Researcher: The target is Sugar fermentation stimulation protein B, and the binder is a nanobody, numbered sequentially along its chain rather than by an antibody scheme.

Target sequence: MKNQFVDWHSADIIAALRKKGTSLAAVSRSAGLSSSTLANALSRPWPKGERLIAEALGIDPWVIWPSRYHDPVTHEFIDRRRSIRQR

Starting design: EVQLLESGGGEVQPGGSLRLSCAASGFTDDFISESWYRQAPGKQREWVSVILSSGIYNYAESVKGRFTISRDNAKNTLYLQMSSLRAEDTAVYYCARLWMPSKDKVWYSWGQGTLVTVKP

Computed backbone of the complex, before any changes:
Amino acid sequence: MKNQFVDWHSADIIAALRKKGTSLAAVSRSAGLSSSTLANALSRPWPKGERLIAEALGIDPWVIWPSRYHDPVTHEFIDRRRSIRQR
Amino acid sequence: EVQLLESGGGEVQPGGSLRLSCAASGFTDDFISESWYRQAPGKQREWVSVILSSGIYNYAESVKGRFTISRDNAKNTLYLQMSSLRAEDTAVYYCARLWMPSKDKVWYSWGQGTLVTVKP
Repeated sequence: MKNQFVDWHSADIIAALRKKGTSLAAVSRSAGLSSSTLANALSRPWPKGERLIAEALGIDPWVIWPSRYHDPVTHEFIDRRRSIRQR
Repeated sequence: EVQLLESGGGEVQPGGSLRLSCAASGFTDDFISESWYRQAPGKQREWVSVILSSGIYNYAESVKGRFTISRDNAKNTLYLQMSSLRAEDTAVYYCARLWMPSKDKVWYSWGQGTLVTVKP
């Protein structure tokens, strides 16, 4: 399916958080991180940060970043929330 | 049921212009953003432009100054005015809508695409 692995753009993630009455910085602080730390999840795979953003939006992380949670060849789901460090 | 329907694609010479439309139907009024993406043959789908419900907009660097995103709120229709088209703009163009089907759910919906061909 042509749109199966298209991740949300960072602008959409930020706008969705604002629509839910919060912000990336607010979610970061609520998790005990610096205001800017959670932004790292927008640019690179980071399962903990992805979970925090996804929880704030009320959806699963693989809805936001399908490319990070599916095998690019087999399309099989990969539950990165419990996987070992990828790098 | 929701639908995004792109139109306005076609063949154009280099330097030419096209206006793409994306008519949205069946959605609630509570959208977050609408975007244009494109996919050239053999390439990954890439972001082109976004407009937020607030009216804030942005563009990919490769199209900045040549493409203009806009909305007609009364018609629930998203537009992409493309000018100064180049061969590298040849792609299938998709519209996408980030919206809330309910207060607890956020969803990303896609159209089927419209082909733009810039002939060399």

Which part of the target forms the site?

Modeller: It combines helical residues A11, D12, A15, A16, K19, K20, L57 and V63 with loop residues including N3, V6, W8, H9, G58 and I59. All the structures and outcomes here are computational estimates, and none has been measured.

Researcher: Each design is compared with the best so far, the reference. What does V106->P in the binder's CDR3 do?

Modeller: The starting design has no reliable placement on the target, so the valine's contacts are unknown. With proline, the design ranks far better and becomes the reference. P106 nestles against target W8, A16 and I59. Its compact ring probably suits this hydrophobic patch and may also stiffen the loop.

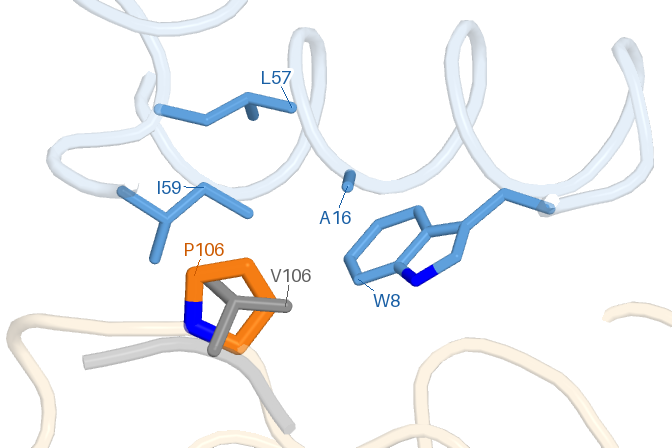
V106->P, with the old side chain in gray, the new one in orange, and target W8, A16, L57 and I59 in blue. Throughout, dashed lines are the polar contacts of just the one model drawn; a bond that most other predictions lack is treated as absent in the text.

Researcher: And S35->Y in CDR1?

Modeller: The serine just grazes target D12. The mutation is predicted to be very damaging and is dropped. The binder no longer docks convincingly, perhaps because there is too little room for an aromatic ring.

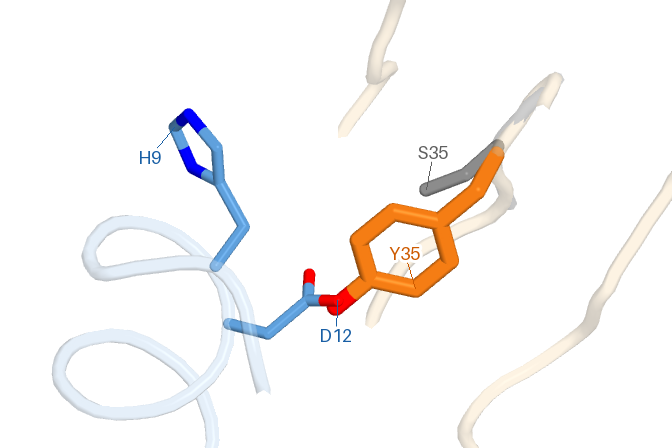
S35->Y, laid onto the earlier design's pose, with target H9 and D12.

Researcher: What about D30->I, in the same loop?

Modeller: The aspartate makes only glancing contact with target K19. This design ranks far worse, so D30 stays. Isoleucine touches K19 just as lightly, and the contacts don't explain the drop.

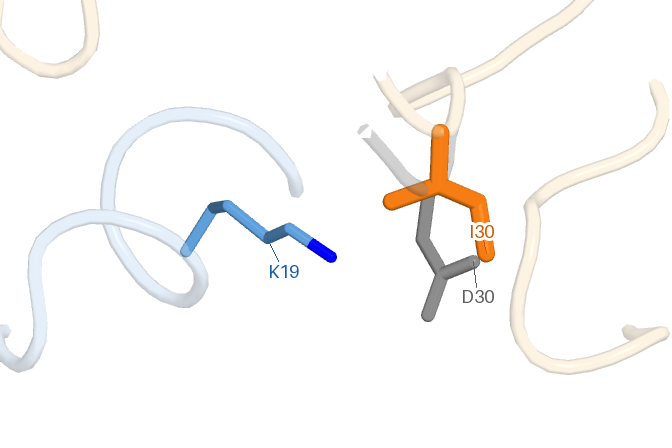
D30->I beside target K19.

Researcher: How does I32->L in CDR1 fare?

Modeller: The isoleucine rests on target A15, A16 and K19, along one helix face. Leucine makes a much poorer predicted binder and is not kept. No dependable binding arrangement emerges. Since the two residues are isomers, I infer that side-chain shape matters here beyond hydrophobicity.

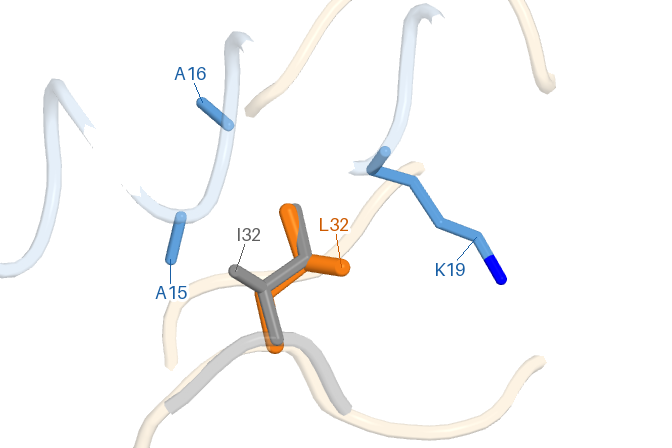
I32->L with target A15, A16 and K19.

Researcher: What happens with M100->E in CDR3?

Modeller: The methionine lies against target K19 and K20. Replacing it is predicted to be very harmful, so it stays. With glutamate, the binder's placement becomes uncertain. Lysines have long hydrocarbon stems, and covering those may matter more here than offering an opposite charge.

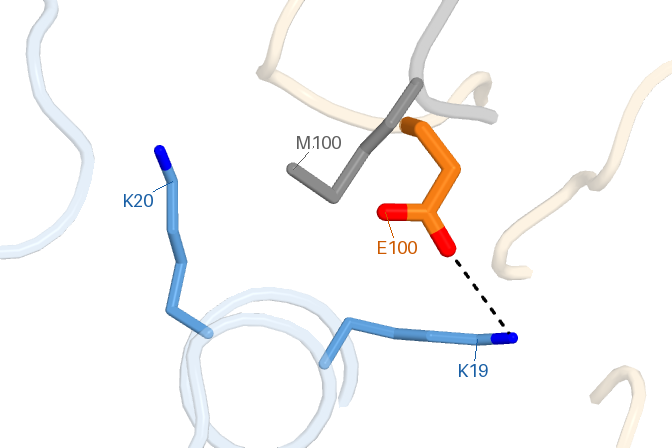
M100->E with target K19 and K20.

Researcher: And V50->Y in CDR2?

Modeller: The valine scarcely reaches target A11 and D12. This design outperforms the reference in silico and replaces it. Tyrosine settles against target H9 and A11, probably filling space that valine leaves open. That appears to outweigh two losses: binder L52's packing on target A15, and binder D104's salt bridge to target K20.

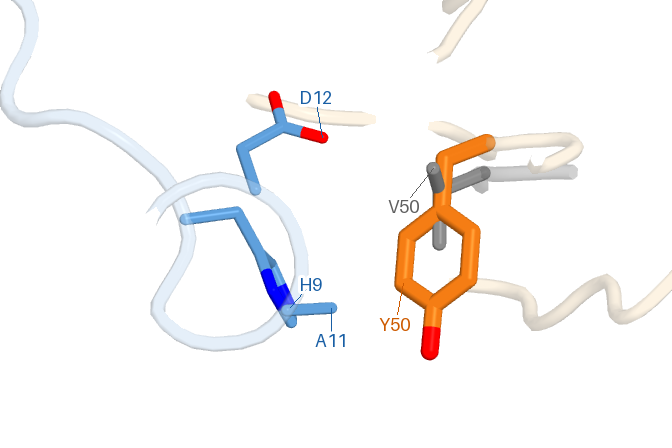
V50->Y with target H9, A11 and D12.

Researcher: What does D104->T do in CDR3?

Modeller: In the current reference, D104 hydrogen-bonds to target K20 through its backbone. The mutation is predicted to be tolerated, with no clear gain, so the reference stands. Threonine keeps that bond, as one might expect of a main-chain interaction.

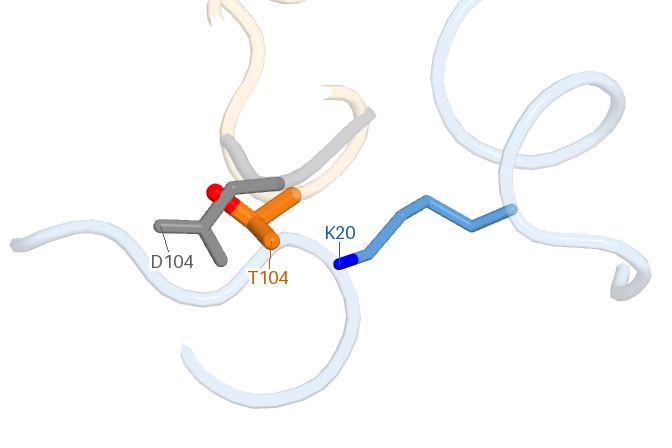
D104->T beside target K20.

Researcher: How about P106->Y?

Modeller: The proline now contacts target W8, A16, L57 and I59. The design ranks worse, and proline stays. Tyrosine touches W8, A16, K20 and L57 and hydrogen-bonds to the backbone of A16, but misses I59. Binder D104 trades its backbone bond to target K20 for a salt bridge, while binder M100 and K105 lose target K20 and G58, respectively. The larger ring seems to disturb the surrounding loop.

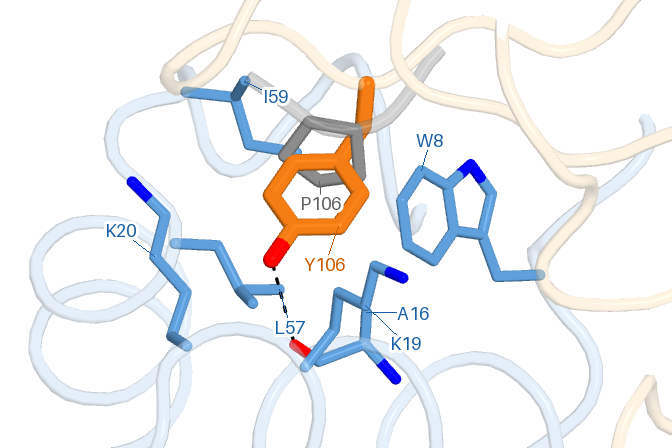
P106->Y with target W8, A16, K19, K20, L57 and I59.

Researcher: And Y108->I, also in CDR3?

Modeller: The tyrosine lies against target W8 and D12 and hydrogen-bonds to D12. The mutation is predicted to be advantageous, and this design becomes the reference. Isoleucine keeps only the W8 contact. Elsewhere, binder D104 regains its salt bridge to target K20, and binder I32 loses target A16. A smaller hydrophobic residue may fit more easily beside W8, and the tyrosine's hydrogen bond appears dispensable.

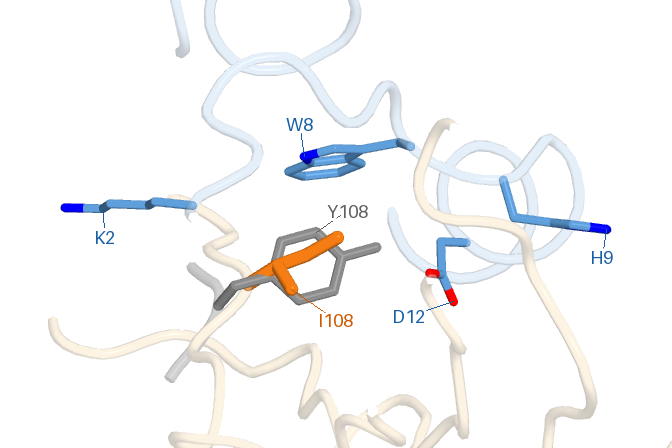
Y108->I with target K2, W8, H9 and D12.

Researcher: What about its neighbour, with W107->Y?

Modeller: The tryptophan leans on target V63. The design ranks about level with the reference, which is retained. Tyrosine finds no consistent partner on the target, and binder D104's salt bridge disappears, suggesting that neither lost contact contributes much.

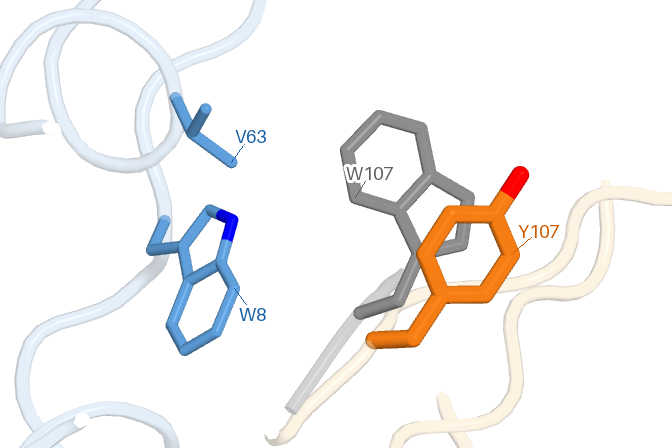
W107->Y with target W8 and V63.

Researcher: How does L52->I in CDR2 compare?

Modeller: The leucine only brushes target A15. The swap is predicted to be harmless but offers no advantage, so it is not carried forward. Isoleucine has no lasting target contact, binder D104 loses its salt bridge, and binder K105 loses target G58. Position 52 probably contributes little packing in this reference.

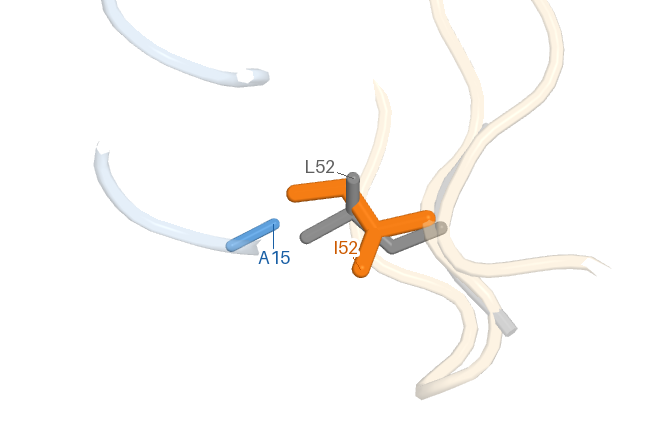
L52->I beside target A15.

Researcher: And L52->R?

Modeller: From that same light contact with target A15, this design underperforms in silico, and leucine stays. Arginine skims target A15 and R18. Binder Y37 loses target V6, binder Y50 loses target H9, and binder D104's salt bridge goes. A long, positive side chain near R18 may nudge the binder out of position.

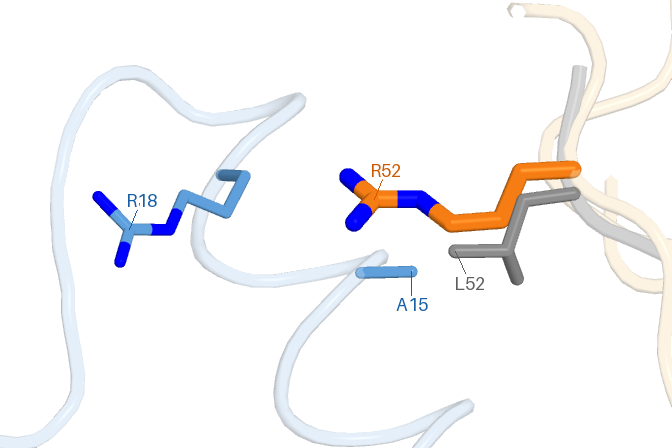
L52->R with target A15 and R18.

Researcher: What does I108->V do?

Modeller: The isoleucine sits against target W8. The ranking is essentially unchanged, so I108 remains. Valine still reaches W8, though binder K105 loses target G58. Either branched hydrophobic residue seems sufficient here.

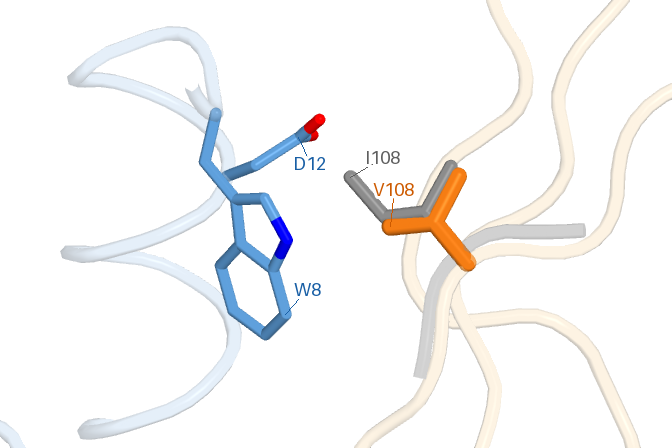
I108->V with target W8 and D12.

Researcher: What about P106->L?

Modeller: Proline sits among target W8, A16, L57 and I59. Leucine is predicted to be highly damaging and is rejected. It contacts A16, K20 and L57, giving up both W8 and I59. Binder D104 loses its backbone bond and salt bridge to target K20, and binder K105 loses target G58. Hydrophobicity alone apparently cannot replace proline's shape and backbone constraint.

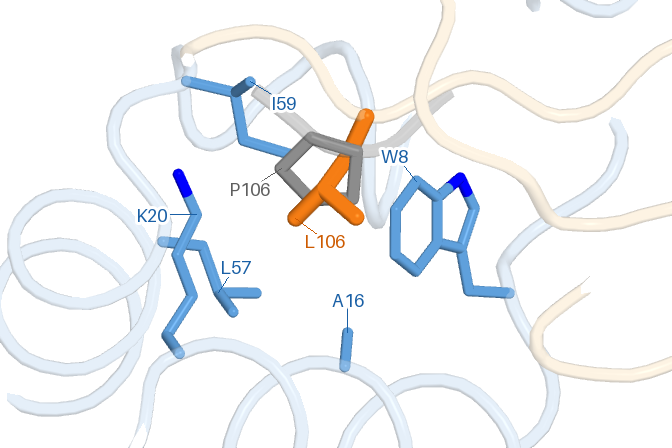
P106->L with target W8, A16, K20, L57 and I59.

Researcher: How does Y50->E fare?

Modeller: The tyrosine covers target H9 and A11. Glutamate gives a poorer predicted binder, so the reference holds. It puts a negative charge near target D12, while binder D104's salt bridge and binder K105's contact with target G58 vanish. Repulsion and lost ring packing probably both contribute.

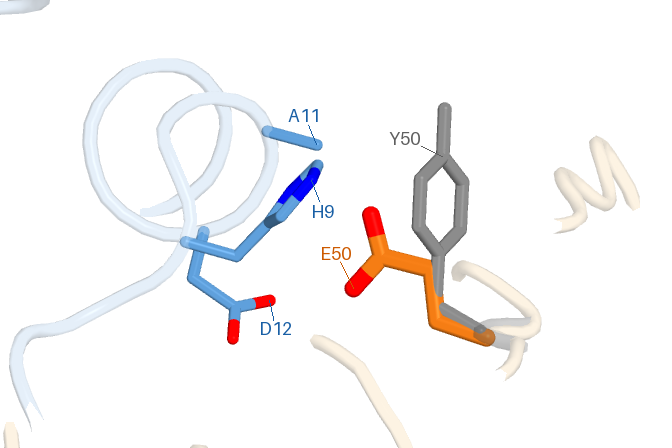
Y50->E with target H9, A11 and D12.

Researcher: And I32->M?

Modeller: In this reference, the isoleucine contacts target A15 and K19. The design ranks far worse and is set aside. Methionine keeps only K19, and again binder D104 loses its salt bridge and binder K105 loses target G58. Together with the leucine result, this suggests that the helix face suits isoleucine's branching close to the backbone.

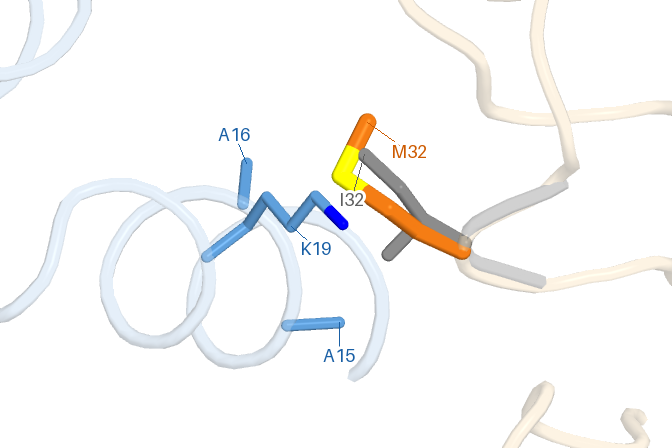
I32->M with target A15, A16 and K19.

Researcher: What happens with P106->F?

Modeller: Proline's partners are still target W8, A16, L57 and I59. Phenylalanine underperforms in silico and is not adopted. It reaches W8, A16, K19, K20 and L57 but not I59. Binder D104's backbone bond goes, and binder K105 leaves target G58 and I59. Like tyrosine, it seems to displace the loop, and keeping W8 may explain why both aromatics cost less than leucine.

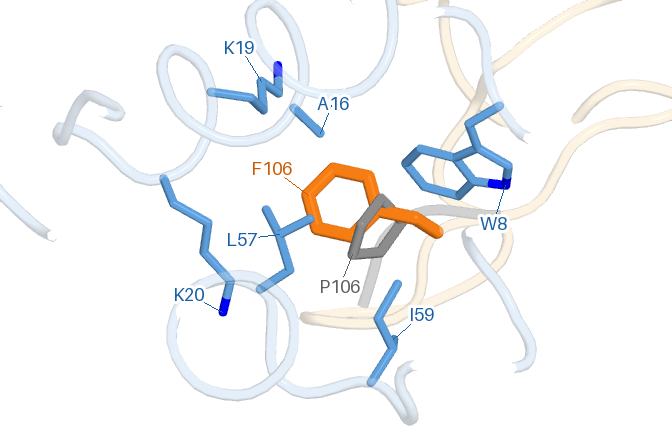
P106->F with target W8, A16, K19, K20, L57 and I59.

Researcher: How about D104->G?

Modeller: Here the aspartate makes both a backbone hydrogen bond and a salt bridge to target K20. The mutation is predicted to be tolerated, ranking about the same, and the reference is unchanged. Glycine preserves the backbone bond, while binder K105 loses target G58. As with threonine, the acidic side chain appears optional.

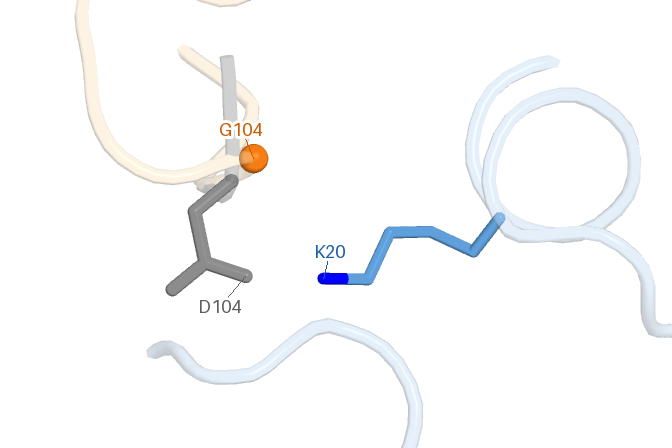
D104->G beside target K20.

Researcher: And Y50->D?

Modeller: The tyrosine rests on target H9 and A11. Aspartate is predicted to be harmful, so Y50 stays. Like glutamate, it brings a negative charge close to target D12, with the same losses at binder D104 and K105. Both acids probably exchange useful packing for repulsion.

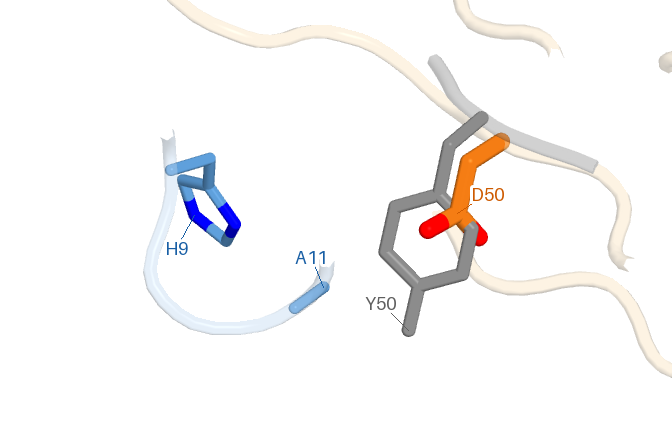
Y50->D with target H9 and A11.

Researcher: Which design ranks best overall?

Modeller: The one carrying V50->Y + V106->P + Y108->I. It ranks far better than the start, and its interface is predicted with confidence.

Final design: EVQLLESGGGEVQPGGSLRLSCAASGFTDDFISESWYRQAPGKQREWVSYILSSGIYNYAESVKGRFTISRDNAKNTLYLQMSSLRAEDTAVYYCARLWMPSKDKPWISWGQGTLVTVKP

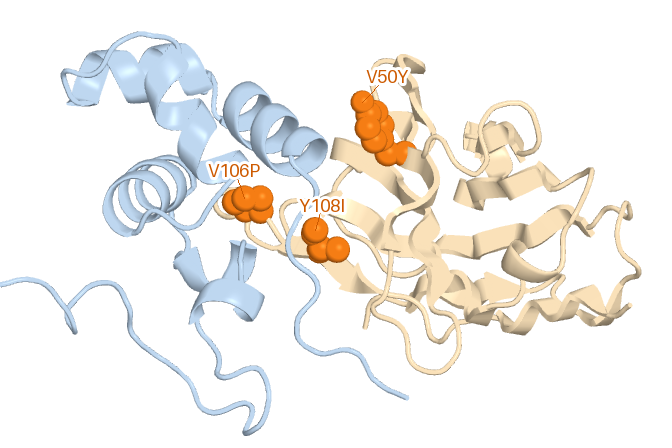
The whole final complex, with the target in pale blue, the binder in pale orange, and the side chains changed by V50->Y + V106->P + Y108->I as orange spheres.

Researcher: So what does this target want from a binder?

Modeller: The predictions favor closely fitted, mostly hydrophobic packing. They favor proline at binder position 106, against target W8, A16, L57 and I59, and tyrosine at 50, against target H9 and A11. They also favor isoleucine or valine at 108 beside target W8, isoleucine at 32 on target A15 and K19, and methionine over glutamate at 100, along target K19 and K20.

In the modelled complex, binder S33 hydrogen-bonds to target D12, and binder L98 contacts target W8 and D12. Framework residues Y37, R45 and W110 gather around target V6, and framework W47 meets target H9. These positions are not varied, so their importance is untested.

There is some predicted freedom at binder position 104, where the backbone bond survives as threonine or glycine, and for tyrosine at 107 or isoleucine at 52. The predictions argue against acids at 50, arginine at 52, bulkier residues at 106, and even leucine or methionine at 32. They also favor keeping the small serine at 35 and the aspartate at 30, although both touch the target only lightly.